The target is a response regulator receiver domain-containing protein from Hymenobacter.

Target sequence: MLTQQILIVTHAPIIGEGLLQQLHRWGFQHIEVADSGPAALAAATRQPPDLVILTTTLPGPPDGLETARLLQRRGPTPLLLLQEPRHAPAQEPHLRPLTRYRCLPNPPSVEELRSGVLNSLLPTHPTRPAQA

Starting nanobody, numbered sequentially rather than by an antibody scheme: QVQLQESGGGLVQAGDSLRLSCTTSGSTSRINAFGWFRQAPGEEREFGASIMSEELTLYADSVKGRFTISRDNAKNTVYLQMNSLKAEDTAVYYCAALLIRRGGRTDYYDYWGQGTQVTVSS

Here is the predicted structure of the unmutated complex.
């Protein structure tokens, strides 16, 4: 049973439901869906997430990228940003303030989502031995 | 406290297969994930593979398609099946365990084994 808290932020119900179903299939039990920036911020206050999955097309205020920035002001929560490829050049300057994020296509393939989720939740960098 | 013990290393020829085992003991109910790392002589320890569940596995690009991580909860054992071995796979292989933690991300694995040597000759 996976105990990580996942917050999905999207105004697109089909995207939100697809993500929810896939994460449930993988065994994640603690998943909340917010359909706006204010709802996402409120959810994060009630239950700080271990991972946020957010569509960058979320309308404002705050819009998707503003919401991402505000979420990270509370701590270094990893973000998976679901981004239309054609929007990436215009969005890139708004991503610079973010400290921990990955971009995926919207919608991601199952494998893109799996890899993004695992790279966000698990360490892949070398670490000192426990008894060093 | 969690203890990890690797086994199954040894000397093999390029193209061979080898299976590493990592037996866990102690307070294993709080383990969130396992990882395999490796360290070649003169190099930094590098990520090889990790597992949260049978469906949730992650591999470094250098081993993807050749290595398979798996776990057997009944035996408290994590495996690394290594196929099509190359000289570049020569390293000490380390098992690591990540505990369940409140909130936030984790940057480091909490427990490490002592390592097992894998040597692949041409």
């Amino acid at each position: 049973m996976l105990t990580q808290q996942i917050l999905i932020v999207t105004h697109a119900p089909i995207i939100g439901e697809g993500l929810l179903q896939q994460l449930h299939r993988w065994g994640f039990q603690h998943i909340e869906v917010a359909d706006s920036g204010p709802a996402a911020l409120a959810a994060a206050t009630r239950q700080p997430p271990d991972l946020v999955i957010l569509t960058t097309t979320l309308p404002g205020p705050p819009d998707g990228l503003e919401t991402a920035r505000l979420l990270q002001r509370r701590g270094p929560t990893p973000l998976l940003l679901l981004q239309e490829p054609r929007h990436a050049p215009a969005q890139e300057p708004h991503l610079r303030p973010l400290t921990r994020y990955r971009c995926l296509p919207n919608p991601p393939s199952v494998e893109e989502l799996r890899s993004g989720v695992l790279n966000s939740l698990l360490p892949t960098h070398p670490t000192r031995p426990a008894q060093a | 406290q969690v203890q990890l013990q690797e086994s199954g290393g040894g000397l093999v020829q390029a193209g061979d297969s080898l299976r590493l085992s990592c037996t866990t003991s102690g307070s294993t109910s709080r383990i969130n994930a396992f990882g395999w790392f490796r360290q070649a002589p003169g190099e930094e320890r590098e990520f090889g593979a990790s597992i949260m569940s049978e469906e949730l596995t992650l591999y470094a690009d250098s081993v993807k398609g050749r290595f398979t991580i798996s776990r057997d909860n009944a035996k408290n054992t994590v495996y690394l099946q290594m196929n099509s071995l190359k000289a570049e796979d020569t390293a000490v292989y380390y098992c690591a365990a990540l505990l369940i933690r409140r909130g936030g991300r984790t940057d480091y694995y909490d427990y490490w084994g002592q390592g097992t040597q894998v040597t692949v000759s041409s």

Every structure and binding effect described here is a computational prediction, not a measurement.

## Trial 1: D107F+Y109I

What does D107F+Y109I in CDR3 do to the starting design? Computed binding goes down sharply. Binder D107 forms a salt bridge with target R100, and binder Y109 hydrogen-bonds to the backbone of target P123. Both replacements rest against P123, but neither side chain can make those polar bonds. That may explain the loss, though the edits cannot be judged separately. The starting design remains the current lead.

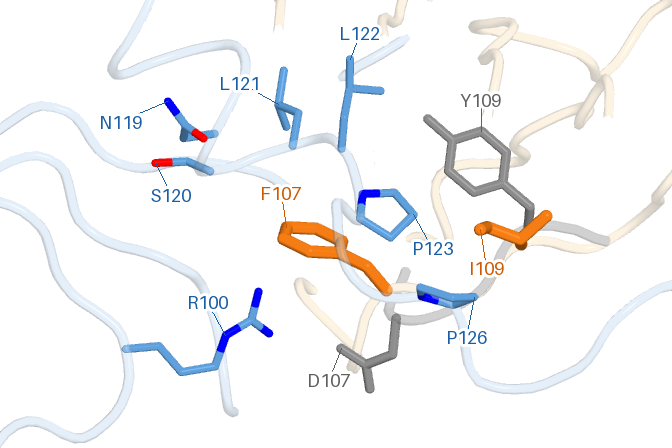
D107F+Y109I near target R100, L121 and P123, with old side chains gray, new ones orange and target residues blue. Each close-up shows one of several predicted models, with close polar atoms joined by dashes; the description keeps to bonds found in a majority of the models.

## Trial 2: I100F+Y109W

How does I100F+Y109W, also in CDR3, fare? It is predicted to bind better. Binder F100 lies against target Q4, where isoleucine touched T3. Binder W109 keeps the contact with target P123 without tyrosine's hydrogen bond, while binder A33 and L98 gain contact with target L122. Larger rings may fit these target loops more closely, but neither edit can take sole credit. Both are carried forward in the current lead.

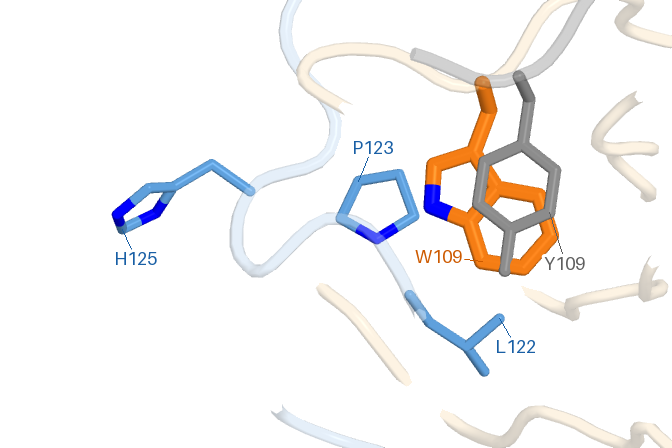
Y109W beside target L122, P123 and H125.

## Trial 3: L98A

What happens when L98A shortens a CDR3 side chain? Computed binding is about the same. The binder's leucine touches target L122 and P123, whereas alanine reaches only P123. The extra reach appears dispensable. The current lead keeps L98.

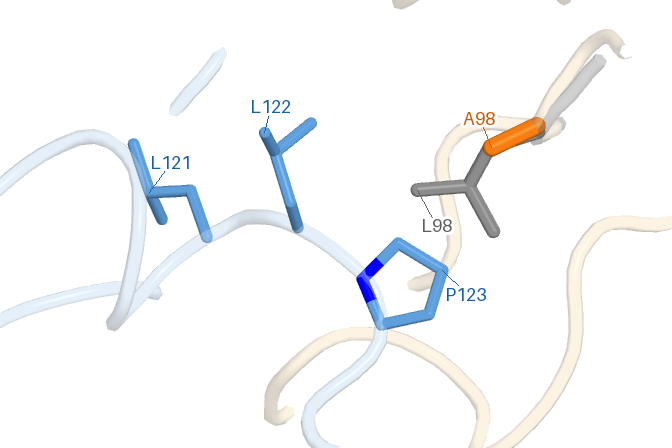
L98A near target L121, L122 and P123.

## Trial 4: L58I+R101Y

Where does L58I+R101Y, spanning CDR2 and CDR3, leave the design? It comes out far behind in the prediction. Binder I58 retains target L118 but loses S115, and binder position 101 only grazes target D50 as either residue. Isoleucine's branch near the backbone may fit poorly, or removing a positive charge near D50 may matter. The pair is dropped.

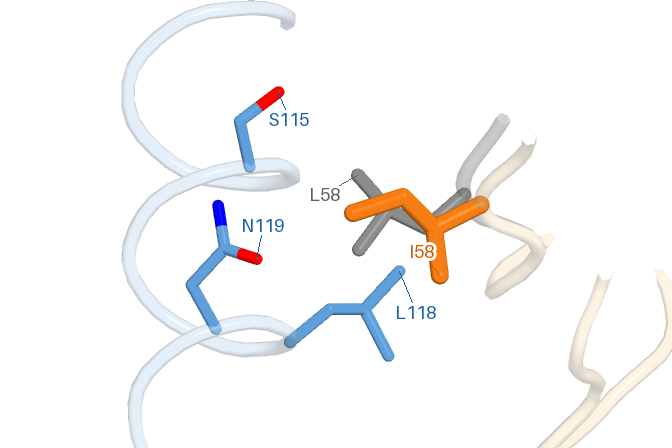
L58I beside target S115, L118 and N119.

## Trial 5: M52I+W109F

What follows from M52I in CDR2 with W109F in CDR3? The modelled interaction gets much weaker. Binder M52 lies against target L118, L121 and L122, while isoleucine trades L121 for L2. Binder F109 still meets target P123, but binder N32 loses its hydrogen bond to target Q4. Flexible methionine may suit the leucine patch better, or the smaller ring may cover P123 less well. Neither edit is kept.

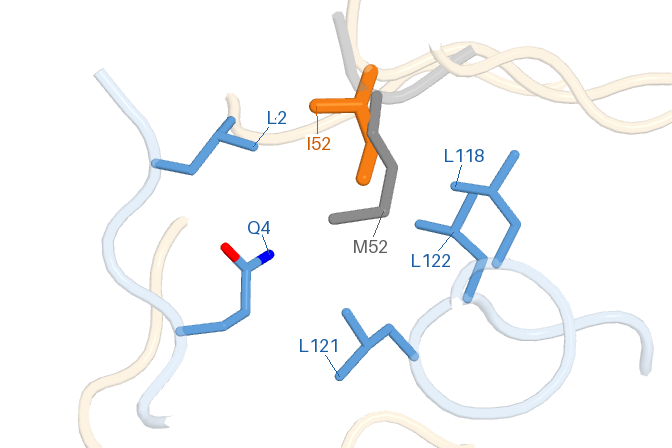
M52I among target L2, L118, L121 and L122.

## Trial 6: T106S

How does the CDR3 edit T106S compare? The prediction is essentially unchanged. Binder T106 hydrogen-bonds to target R100 and touches P123, whereas serine merely brushes P123. Binder R102 gains a hydrogen bond to the backbone of target T3, which may compensate. The current lead stands.

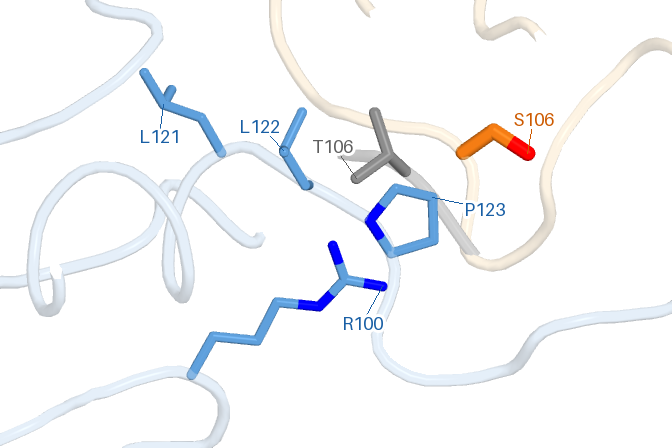
T106S near target R100 and P123.

## Trial 7: R105M

What comes of removing a CDR3 charge with R105M? Computed binding holds level. The binder's arginine touches target P76. Methionine instead lies against target R100, S120 and L121, and its backbone hydrogen-bonds to R100. Binder G104 loses its own bond to that arginine, so the contacts may simply be exchanged. R105 stays.

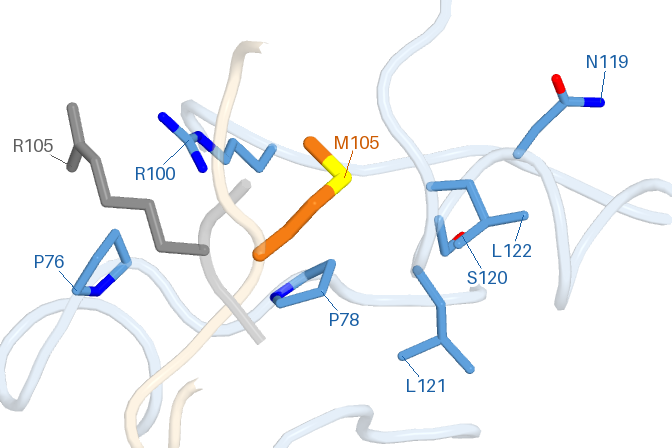
R105M with target P76, R100, S120 and L121.

## Trial 8: L58I+G103A

What if L58I in CDR2 is paired with G103A in CDR3? The pair is predicted to destabilize the complex. Binder I58 touches target S115 and L118, as leucine does. Binder A103 lacks glycine's backbone hydrogen bond to target D50, and binder R102 loses its salt bridge there. Alanine may restrict the loop, although both designs containing I58 fall behind in the prediction, so either edit could be responsible. Both are set aside.

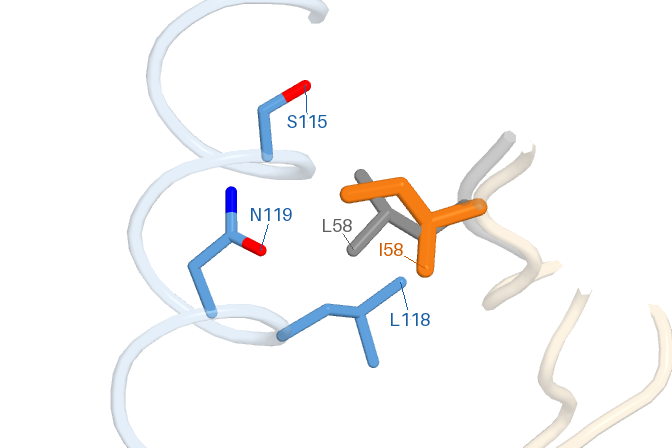
L58I next to target S115 and L118.

## Trial 9: F100Y+Y108F

What is the effect of F100Y+Y108F, which moves a hydroxyl within CDR3? It is predicted to bind about equally well. Binder Y100 stays against target Q4 and adds a hydrogen bond to D50, while binder R102 loses its salt bridge to that aspartate. Binder F108 keeps target T127 but loses R128. Gains and losses may cancel, and the current lead is unchanged.

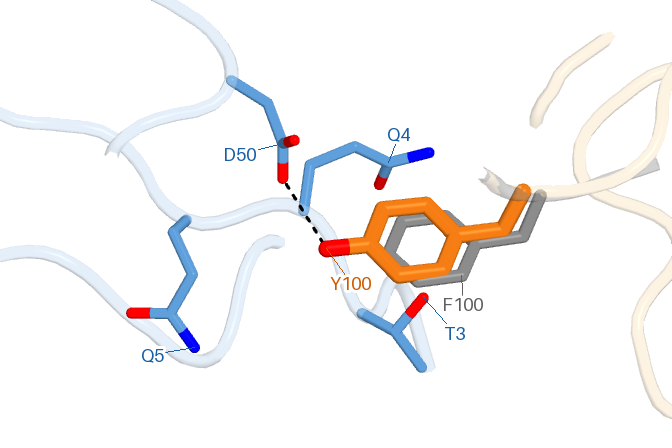
F100Y near target Q4 and D50.

## Trial 10: R102L+G104T

How does the complex respond to R102L+G104T in CDR3? Computed binding goes down. Leucine cannot replace the salt bridge from binder R102 to target D50 and hardly touches it. Binder T104 makes no lasting contact, where glycine's backbone bonded to target R100. That bond also disappears in trials with unchanged predictions, so the lost charge pair or a stiffer loop seems the likelier cause. The pair is not retained.

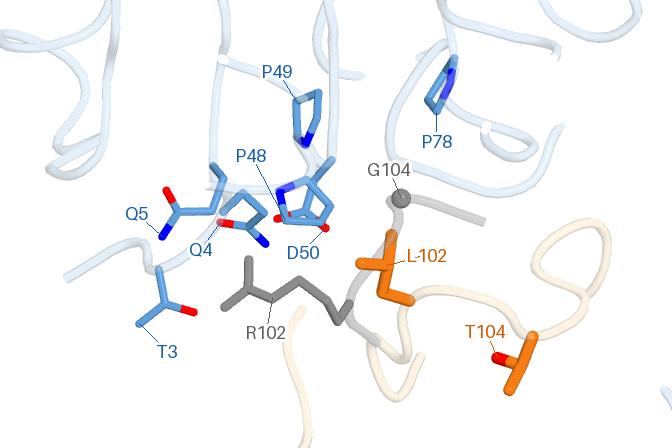
R102L+G104T near target P48, D50 and P78.

## Trial 11: G103Y

What does G103Y alone do in CDR3? The design is predicted to bind worse. The binder's tyrosine reaches target P48, but the backbone hydrogen bond to target D50 disappears, and neighboring binder R102 and G104 also lose contacts. Together with the alanine trial, this suggests that the loop benefits from glycine's small size or flexibility. G103 stays.

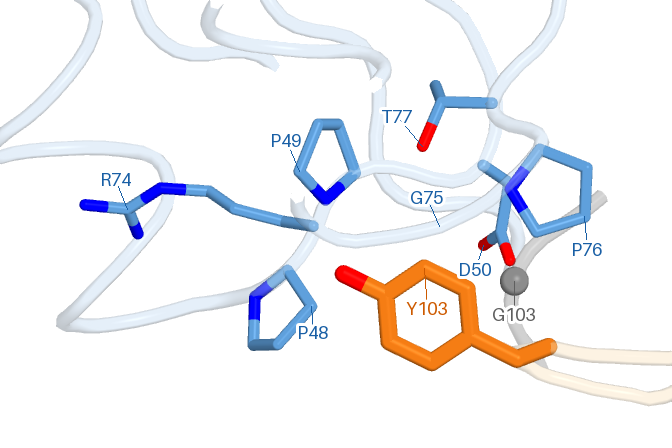
G103Y beside target P48, P49 and D50.

## Trial 12: L58G

What results when L58G removes a CDR2 side chain? The modelled interaction gets stronger. Binder L58 rests on target S115 and L118, while glycine scarcely touches L118. Binder M52 and S53 now reach target L2, so removing bulk may let CDR2 settle differently. The backbone bonds from binder G103 and G104 vanish, suggesting that neither is essential. L58G joins the current lead.

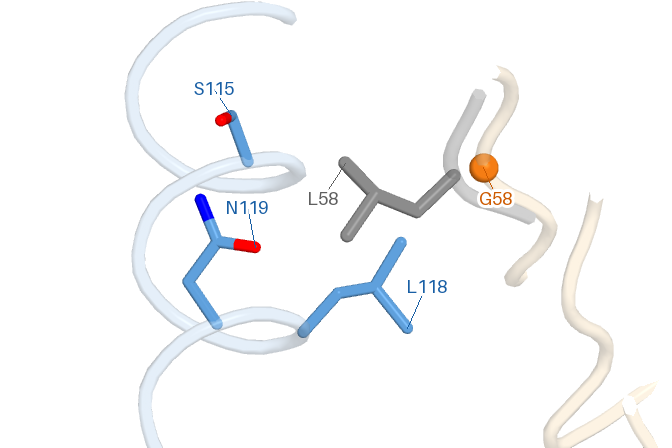
L58G near target S115, L118 and N119.

## Trial 13: G58V

How does G58V at the same CDR2 position perform? Computed binding falls steeply. The binder's valine restores contact with target S115 and L118, but binder S53 loses target L2 and binder Y108 loses target R128. Valine, like isoleucine, branches next to the backbone and may hold CDR2 away from its preferred fit. The current lead retains glycine.

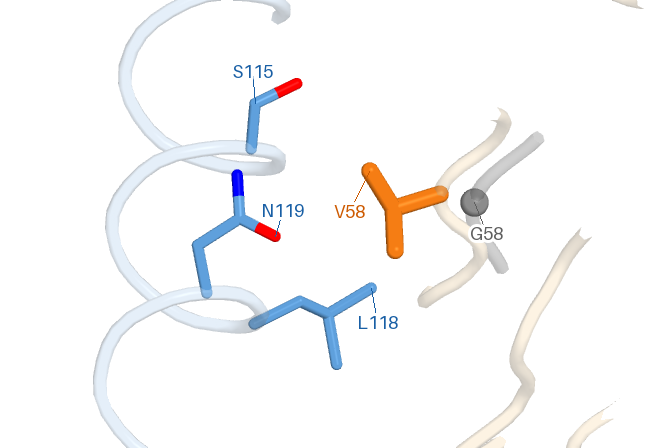
G58V beside target S115 and L118.

## Trial 14: E55D+T106S

What changes with E55D in CDR2 plus T106S in CDR3? The pair comes out level in the prediction. Binder D55 preserves the backbone hydrogen bond to target R114 and adds one to W26. Binder position 106 only skims target P123 either way. A bond made through the backbone plausibly tolerates a shorter side chain. Neither edit is adopted.

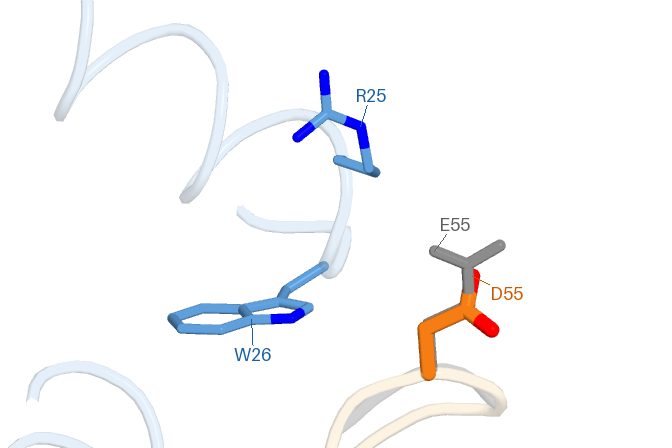
E55D near target R25 and W26.

## Trial 15: E55M+L56Y

What does E55M+L56Y do in CDR2? It is predicted to destabilize the complex greatly. Binder M55 touches target W26 but loses the backbone bond to R114. Binder Y56 keeps leucine's contacts with target W26, F28 and L118, adds R114 and V117, and hydrogen-bonds to the backbone of R114 and L118. These added contacts do not explain the outcome. Tyrosine may crowd the site, or the acid at position 55 may matter near target R114. Both edits are discarded.

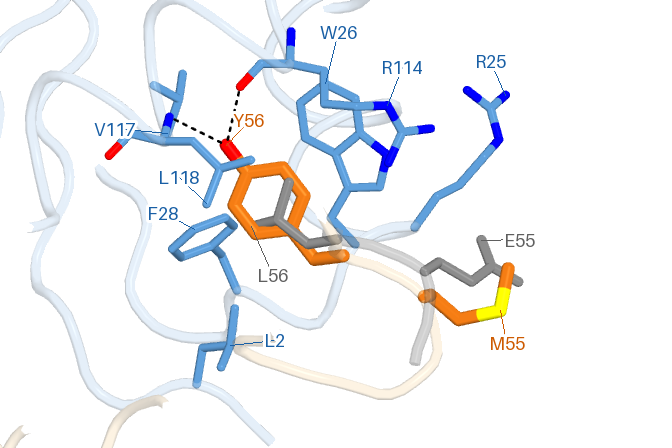
E55M+L56Y among target W26, F28, R114 and L118.

## What the target favors

The best design carries L58G+I100F+Y109W and is predicted to bind far better than the start, with a confidently modelled interface.

Final sequence: QVQLQESGGGLVQAGDSLRLSCTTSGSTSRINAFGWFRQAPGEEREFGASIMSEELTGYADSVKGRFTISRDNAKNTVYLQMNSLKAEDTAVYYCAALLFRRGGRTDYWDYWGQGTQVTVSS

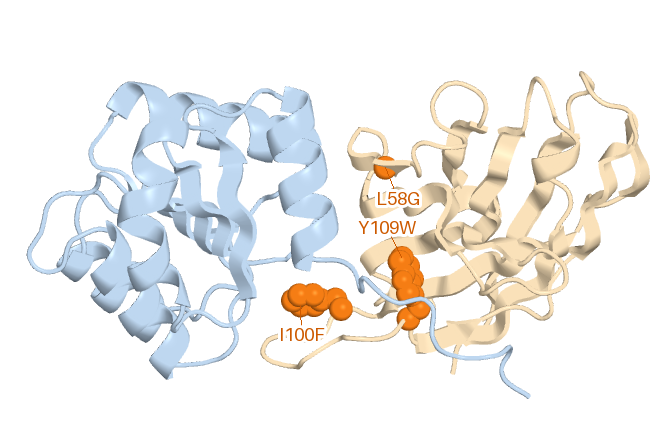
The final complex, with the target pale blue, the binder pale orange and side chains changed from the start as orange spheres.

The predictions favor nonpolar side chains against the target's hydrophobic surface: binder L56 at target W26, F28 and L118, and binder M52 at target L2, L118, L121 and L122. Beside them, they favor glycine at binder position 58, with glutamate or aspartate at 55.

In CDR3, they favor an aromatic ring at position 100 against target Q4, together with W109 against target L122 and P123. Binder R102 pairs with target D50, and binder N32 in CDR1 hydrogen-bonds to target Q4. Binder Y108 and framework residues F37, R45 and W112 cover the target's P126 to R128 stretch. Binder positions 98, 105 and 106 tolerate the edits tried.

The clearest things to avoid are valine at binder position 58 and tyrosine at 103. Isoleucine at 52 or 58, tyrosine at 56, smaller residues at 109 and loss of charge at 55, 101, 102 or 107 are also suspect, though each is tested only in a pair. Added contacts alone do not ensure better predicted binding.